Scientist: The target is a nuclear transport factor 2 family protein from Streptomyces sp. NBC_01727.

Target sequence: MTDRHRIIVERYLEAWNATDAILRAKAVASAWDLSGIYNSSMGNAKGHDDLVGLIAGFRARFPGALFHLAGDIHNLDDIISVEWEILYPDCEAPAATGRDIIVVAANDRIQAVHSTFSGAINERVTDPGGQFR

Starting antibody Fv, numbered sequentially along each chain: VH: DVQLQESGPSLVKPSQTLSLTCSVTGDGLFIERLSWIRKFPGNRLEYMGYVMSNGYYNYNPSLKSRISITRDTSKNQYYLDLNSVTTEDTATYYCANRPYAYWGQGTLVTVSA VL: DIVLTQSPATLSVTPGNSVSLSCRASQSVNNYLHWYQQKSHESPRLLIKYADQSLSGIPSRFSGSGSGTDFTLSINSVETEDFGMYFCQQLDSNPVTFGGGTKLEIK

Predicted structure:
Amino acid sequence: MTDRHRIIVERYLEAWNATDAILRAKAVASAWDLSGIYNSSMGNAKGHDDLVGLIAGFRARFPGALFHLAGDIHNLDDIISVEWEILYPDCEAPAATGRDIIVVAANDRIQAVHSTFSGAINERVTDPGGQFR
Amino acid sequence: DVQLQESGPSLVKPSQTLSLTCSVTGDGLFIERLSWIRKFPGNRLEYMGYVMSNGYYNYNPSLKSRISITRDTSKNQYYLDLNSVTTEDTATYYCANRPYAYWGQGTLVTVSA
Amino acid sequence: DIVLTQSPATLSVTPGNSVSLSCRASQSVNNYLHWYQQKSHESPRLLIKYADQSLSGIPSRFSGSGSGTDFTLSINSVETEDFGMYFCQQLDSNPVTFGGGTKLEIK
């Protein structure tokens, strides 16, 4: 894995995890090409405005959950493959798991993401005893 | 790409606090949840608890009154404090990420008078 | 707490033969079960995640199966580097728990 691919993946994750609308728009613009696309069973988007809306919908559907890496980053040229989980902080079982194929444009911005979910989306089960600091 | 390493004392006296540090190094992988696990003599593993990047934490109920797991994001370090130790707390202590693909090498802590 | 019972406690095998290790949970853990190898003086090594999912860098001779309460780790054509302890771990509910382990040793 190179610094180039790591940075692209970090910007990608930052866009999904942004909870503030202004930060989300900035993160999408930083990560994605102007004509970038996202395809999954959760929805499809093209362009920054659509991407921001899709991510906002994700945040509303999974309030408080985090989208994070569940394995190493693999790459060949401008194709990046990452395994991911959606995890509520207070749960041991993930809400969802899957794999993304990320296609990178020449400007190091994301041209396309094709996302595949692995298995069912799980109900949130709150673990008693946990706290925020 | 990511490396975890435990550090701290190898010998602690009964009734004292056991304090360990987990240092995270490597090529930019993000640690979202950091856990502490210990292995007793006789190969029994016990999950101790975790802390999240957003500050959320949760502990094994068996340790809840004695344990604290914290982090310092500026140093990329995580800490375990276990109060009021006894000889029963003698174990090898590990830190590990979620989904448990990266573990530290472990540090043996002996509790003895 | 969910109890994970691993059997057998010790399994002796001649290199080249295949083996199966069992992990039984006291209640359903769905597919939220991981398998680890731990050799002497080493940290645990994740072999299989979520019952049957392989990981990069793990030899293909390791495979997992099962769901609910009954899980199996299979090692096809055991090699000399495979000897050591094997643990299962459930991640369905807090607290996370581990099985007591199976020692794989040379026959």
């Amino acid at each position: 894995m190179t610094d180039r691919h790591r940075i692209i993946v970090e910007r990608y994750l930052e866009a999904w995890n942004a909870t503030d609308a202004i930060l989300r728009a900035k993160a999408v613009a930083s990560a994605w090409d102007l004509s970038g696309i996202y395809n999954s069973s959760m929805g499809n988007a093209k362009g920054h405005d659509d991407l921001v809306g899709l991510i906002a919908g994700f945040r509303a559907r999974f309030p408080g959950a985090l989208f994070h890496l569940a394995g190493d980053i693999h790459n060949l040229d401008d194709i990046i493959s990452v395994e991911w989980e959606i995890l509520y902080p207070d749960c041991e079982a993930p809400a969802a798991t899957g794999r993304d194929i990320i296609v990178v444009a020449a400007n190091d911005r994301i041209q396309a993401v094709h996302s595949t979910f692995s298995g069912a989306i799980n109900e949130r089960v709150t673990d008693p005893g946990g706290q925020f600091r | 790409d990511v490396q975890l390493q435990e550090s701290g004392p190898s010998l602690v006296k009964p009734s004292q606090t056991l304090s360990l540090t987990c240092s995270v190094t490597g090529d930019g992988l993000f640690i979202e949840r950091l856990s502490w696990i210990r292995k007793f003599p006789g190969n029994r593993l016990e999950y101790m608890g975790y802390v999240m990047s957003n500050g959320y934490y949760n502990y094994n109920p068996s340790l809840k009154s004695r344990i604290s797991i914290t982090r310092d994001t500026s140093k990329n370090q995580y800490y375990l404090d276990l109060n009021s130790v006894t000889t029963e707390d003698t174990a090898t202590y590990y830190c590990a990420n979620r989904p448990y693909a990266y573990w530290g090498q472990g540090t043996l802590v002996t509790v003895s008078a | 707490d969910i109890v994970l019972t691993q059997s057998p406690a010790t399994l002796s095998v001649t290199p080249g033969n295949s083996v199966s290790l069992s992990c039984r949970a006291s209640q359903s853990v769905n597919n939220y079960l991981h398998w680890y190898q731990q050799k002497s003086h080493e940290s645990p090594r994740l072999l299989i995640k979520y019952a049957d999912q392989s990981l990069s860098g793990i030899p293909s001779r390791f495979s997992g199966s099962g769901s609910g309460t009954d899980f199996t780790l299979s090692i096809n054509s055991v090699e000399t580097e495979d000897f050591g302890m094997y643990f299962c771990q459930q991640l369905d509910s807090n607290p996370v728990t581990f099985g007591g382990g199976t020692k794989l040793e040379i026959k």

Colleague: All the structures and binding effects here are predicted by computation, and none is measured.

Scientist: What does VH Pro99→Gly + VL Tyr32→Phe do?

Colleague: It scores far below the starting sequence, and the complex cannot be modelled reliably. VH Pro99 originally rests on target Ala70, and VL Tyr32 on target Ala93 and Pro94. Phenylalanine keeps the ring, whereas glycine may loosen CDR-H3, but this pair cannot separate their effects.

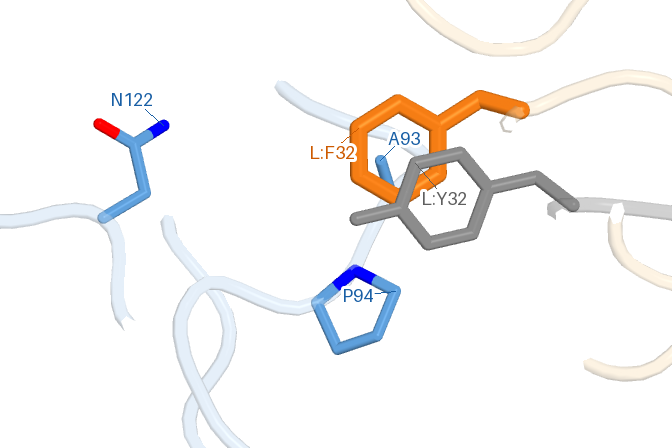
VL Tyr32→Phe near target Ala93, Pro94 and Asn122, with the old side chain gray, the new one orange and the target blue. Dashes in these pictures mark polar contacts in a single prediction; the discussion ignores those that don't recur across predictions.

Scientist: And VH Arg33→Tyr + VL Lys49→Arg + VL Val96→Lys?

Colleague: Predicted affinity falls sharply, again with no dependable structure. In the parent sequence, VH Arg33 forms a salt bridge with target Glu92 and hydrogen-bonds to the backbone of Pro89 and Cys91. VL Lys49 pairs with target Glu83, and VL Val96 lies against target Glu92. Losing the arginine's charge and hydrogen bonds is one plausible cause.

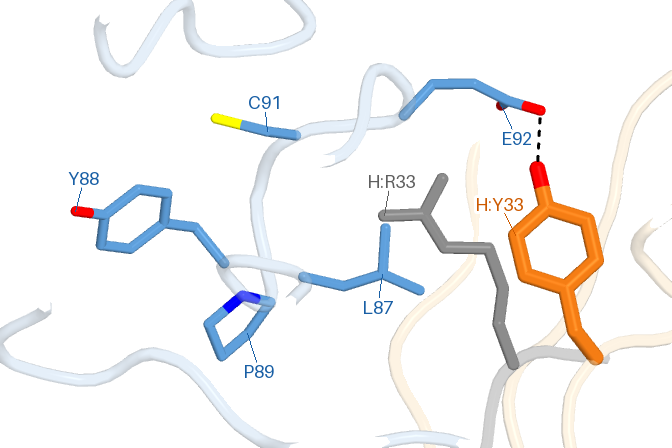
VH Arg33→Tyr beside target Leu87, Pro89, Cys91 and Glu92.

Scientist: How about VH Phe30→Leu + VL Leu91→Ile + VL Asn94→Phe?

Colleague: This mutant scores above the parent sequence and replaces it. VH Leu30 finds a hydrophobic partner in target Leu69, where phenylalanine had no lasting contact. VL Phe94 lies against target Asp127, whereas asparagine only grazed Glu92. VL Ile91 keeps the backbone hydrogen bond to target Ala93, and VH Asn58 gains one to the backbone of target Pro128. The added contacts probably help together.

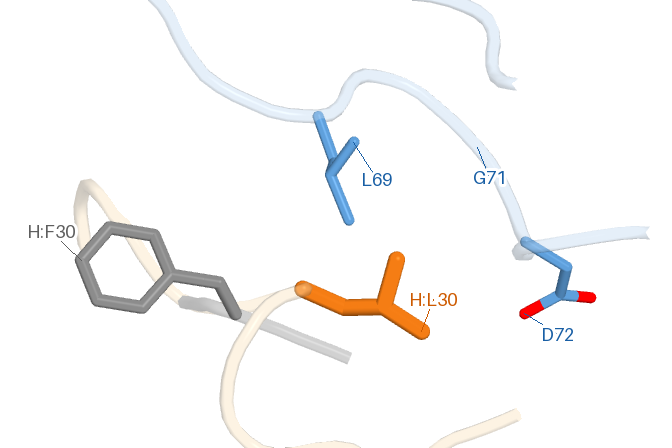
VH Phe30→Leu near target Leu69, Gly71 and Asp72, with the old binder overlaid on the new pose.

Scientist: What happens with VH Leu29→Ile + VH Ser53→Gly?

Colleague: Predicted affinity is about level, so the parent sequence stays. VH Ile29 extends leucine's contact with target Glu10 to Val9, Leu13 and Leu69, while VH Gly53 loses a faint touch on target Leu66. The wider packing brings no evident net gain.

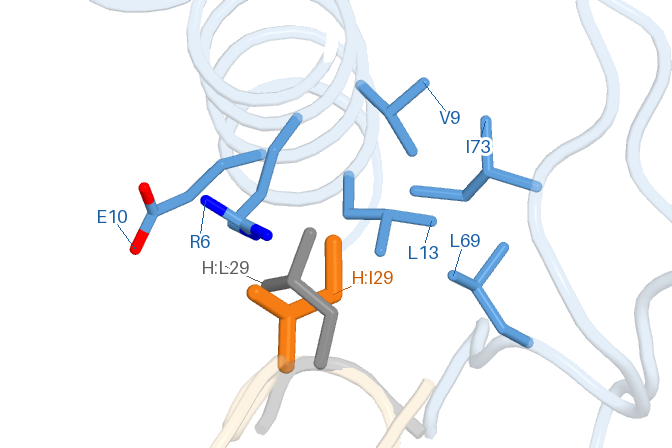
VH Leu29→Ile among target Val9, Glu10, Leu13 and Leu69.

Scientist: And VH Tyr56→Arg + VL Phe94→Trp?

Colleague: That scores far below the parent sequence. VH Tyr56 nestles among target Pro89, Asp90, Gly130, Gln131 and Phe132, and arginine lets go of Pro89 and Gln131. VL Trp94 still meets target Asp127, but VH Tyr50 and VH Asn58 lose hydrogen bonds to the target backbone. A flat ring may fill the space between these target loops better than a flexible chain.

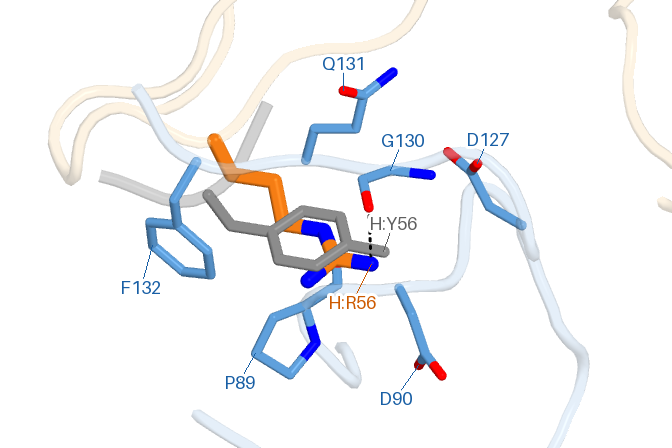
VH Tyr56→Arg with target Pro89, Asp90, Gly130, Gln131 and Phe132.

Scientist: What about VH Arg33→Gly + VH Ser53→Trp + VH Tyr56→Leu?

Colleague: Predicted affinity drops steeply, and no trustworthy pose emerges. Glycine cannot pair with target Glu92, leucine lacks the ring that covered target Pro89 and Phe132, and tryptophan adds bulk where serine only brushed target Leu66. Any of these could contribute.

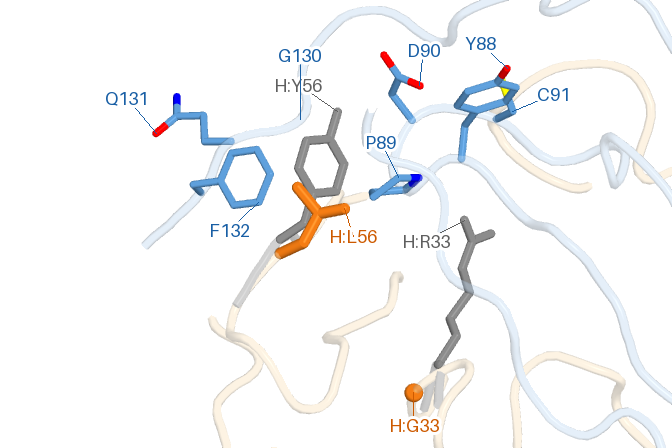
VH Tyr56→Leu + VH Arg33→Gly near target Pro89, Cys91 and Phe132, with the mutant overlaid on the earlier pose.

Scientist: How does VH Glu32→Ala + VH Asn58→Leu fare?

Colleague: It scores below the parent sequence. VH Ala32 still touches target His68 but no longer reaches Leu66. VH Leu58 sits against target Gly129 and Gly130, without asparagine's hydrogen bonds to the Pro128 and Gly130 backbone. This glycine-rich loop offers mainly backbone, so a polar partner probably suits it better.

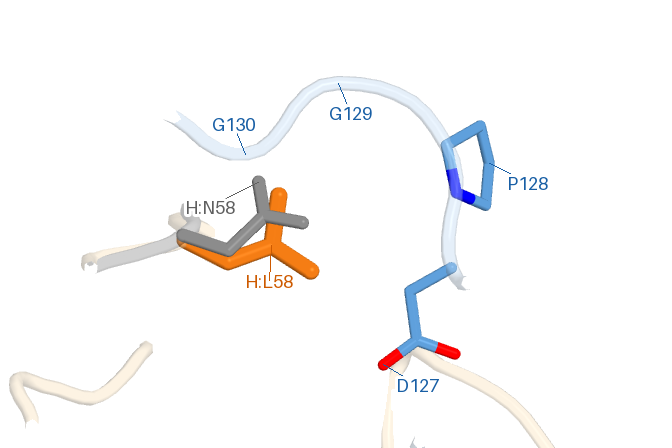
VH Asn58→Leu beside target Pro128, Gly129 and Gly130.

Scientist: And VH Asp27→Thr + VH Tyr57→Arg?

Colleague: It scores roughly even with the parent sequence, which is retained. VH Thr27 trades packing against target Arg6 for a backbone hydrogen bond to it. VH Arg57 loses tyrosine's hydrogen bonds to target Gln131 and its packing on Gln131 and Arg133. Those contacts may be dispensable, or their loss may be offset.

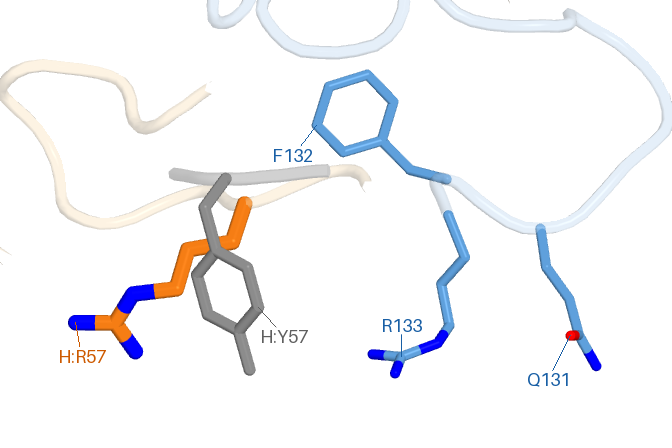
VH Tyr57→Arg near target Gln131, Phe132 and Arg133.

Scientist: What comes of VH Glu32→Ala + VH Tyr56→Asp?

Colleague: Predicted affinity falls. VH Ala32 again misses target Leu66. Of tyrosine's partners on the target, VH Asp56 keeps only Pro89, and neighboring VH Tyr57 loses its hold on target Gln131. Aspartate is probably too short here, and its charge may be unwelcome near target Asp90.

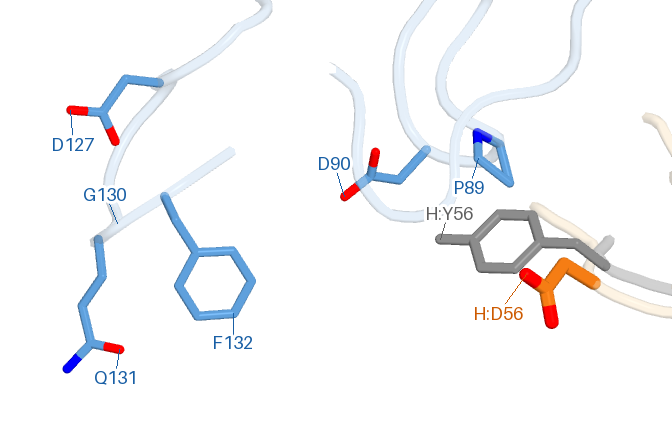
VH Tyr56→Asp with target Pro89, Asp90, Gln131 and Phe132.

Scientist: How about VH Arg98→Tyr + VL Ser93→Gly?

Colleague: The mutant scores far below the parent sequence, and its placement is uncertain. VH Arg98 normally forms a salt bridge with target Glu85, lies on Leu87 and hydrogen-bonds to the Glu92 backbone. VL Ser93 only skims target Glu92, so removing a positive charge from this acidic patch seems the likelier cause.

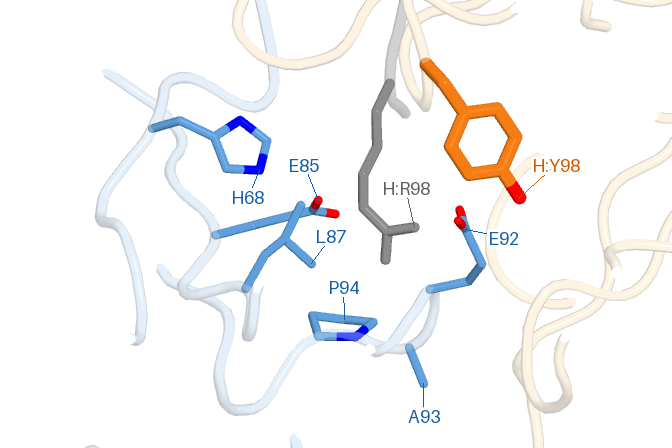
VH Arg98→Tyr among target His68, Glu85, Leu87 and Glu92.

Scientist: And VH Ser53→Gln + VH Tyr56→Pro?

Colleague: Predicted affinity goes down. VH Gln53 finds no stable partner where serine grazed target Leu66. VH Pro56 keeps target Pro89 and Phe132 but gives up Asp90, Gly130 and Gln131, suggesting that its small ring cannot span the site as tyrosine does.

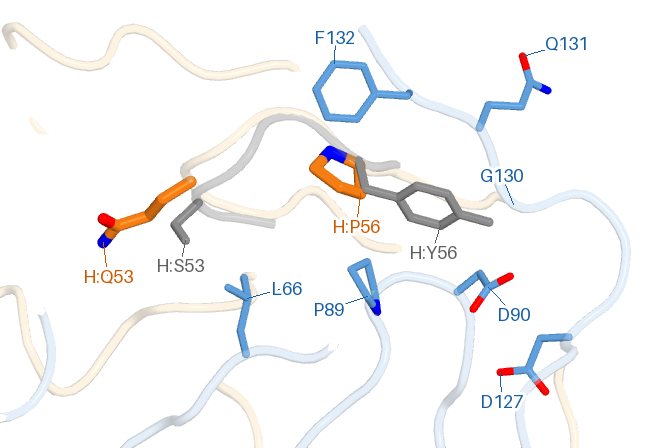
VH Tyr56→Pro + VH Ser53→Gln near target Leu66, Pro89 and Phe132.

Scientist: What does VH Leu29→Gln + VH Glu32→Phe + VH Arg98→Tyr give?

Colleague: A large fall in predicted affinity. Yet VH Gln29 still meets target Glu10, and VH Phe32 adds target Leu87 to Leu66 and His68. VH Tyr98 keeps target Leu87 and the Glu92 backbone bond and reaches His68, but offers Glu85 a neutral hydrogen bond in place of a salt bridge. Extra packing may be a poor substitute for that charge.

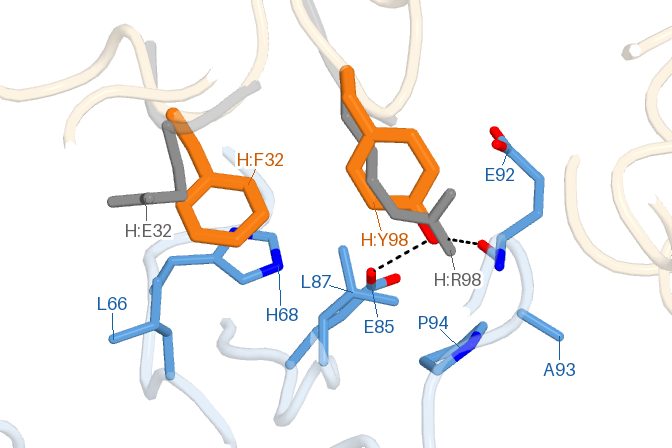
VH Arg98→Tyr + VH Glu32→Phe with target Leu66, His68, Glu85 and Leu87.

Scientist: And VH Glu32→Trp + VH Tyr59→Glu + VH Arg98→Ser?

Colleague: It scores far below the parent sequence, with no reliable model of the complex. VH Ser98 is uncharged and probably too short to reach target Glu85. VH Trp32 may crowd target Leu66 and His68, and VH Glu59 replaces a hydrogen-bond partner of target Arg133. Their shares of the loss are unclear.

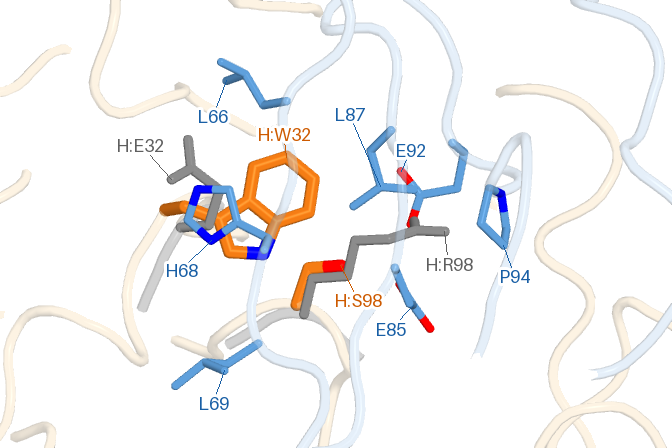
VH Glu32→Trp + VH Arg98→Ser near target Leu66, His68, Glu85 and Leu87.

Scientist: How does VH Ala101→Leu + VL Leu55→Val do?

Colleague: Predicted affinity rises, and this mutant becomes the parent sequence. Neither original residue has a persistent target contact. VH Leu101 now just brushes target Gly71, and VL Val55 still has no steady partner, so the contacts do not explain the gain.

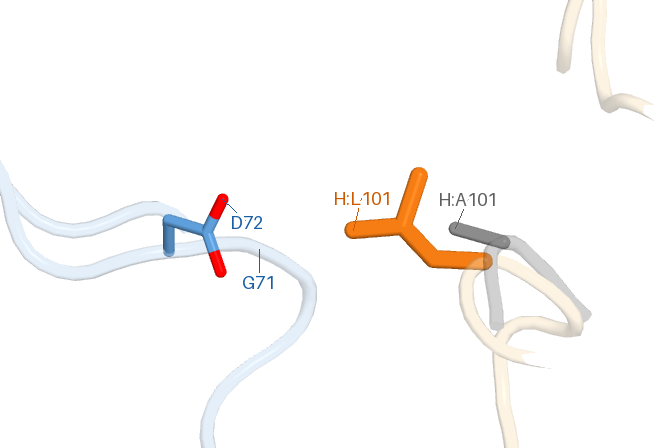
VH Ala101→Leu beside target Gly71 and Asp72.

Scientist: What about VL Asn31→Arg + VL Tyr32→Phe?

Colleague: It scores above the parent sequence and is carried forward. VL Arg31 lightly touches target Thr97 and Asn122, where asparagine had no regular contact. VL Phe32 stays on target Ala93 and Pro94, and packs against Asn122 instead of hydrogen-bonding to it. Neither substitution can take sole credit, but the hydroxyl appears unnecessary here, which points toward VH Pro99→Gly as the problem in the first mutant.

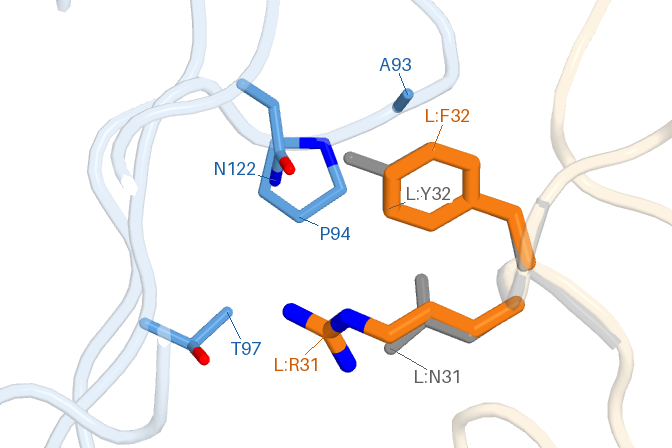
VL Tyr32→Phe + VL Asn31→Arg with target Ala93, Pro94, Thr97 and Asn122.

Scientist: Which design is best overall?

Colleague: That last mutant, which scores far above the starting sequence and has a confidently predicted interface. It carries VH Phe30→Leu + VH Ala101→Leu + VL Asn31→Arg + VL Tyr32→Phe + VL Leu55→Val + VL Leu91→Ile + VL Asn94→Phe.

Final sequence: VH: DVQLQESGPSLVKPSQTLSLTCSVTGDGLLIERLSWIRKFPGNRLEYMGYVMSNGYYNYNPSLKSRISITRDTSKNQYYLDLNSVTTEDTATYYCANRPYLYWGQGTLVTVSA VL: DIVLTQSPATLSVTPGNSVSLSCRASQSVNRFLHWYQQKSHESPRLLIKYADQSVSGIPSRFSGSGSGTDFTLSINSVETEDFGMYFCQQIDSFPVTFGGGTKLEIK

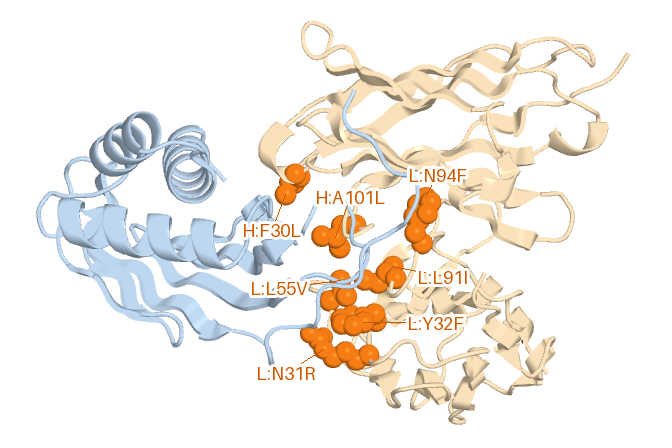
The whole final complex, with the target pale blue, the binder pale orange and side chains that differ from the start as orange spheres.

Scientist: So what does this target want from a binder?

Colleague: The predictions favor positive charges facing its acidic residues: VH Arg98 at target Glu85, VH Arg33 at Glu92 and VL Lys49 at Glu83. They favor aromatic rings against its loops, with VH Tyr56 between target Pro89 and Phe132, VL Phe32 on Ala93 and Pro94, and VL Phe94 by Asp127. VH Leu30 supplies a hydrophobic partner for target Leu69, and VH Asn58 a polar one for the backbone of target Pro128 and Gly130.

The gains come from substitutions around the central contacts that leave the salt bridges intact. The predictions argue against removing VH Arg33 or Arg98, replacing the ring of VH Tyr56 and, less clearly, changing VH Glu32 or Pro99. Every mutant combines substitutions, so these preferences for single positions remain inferences.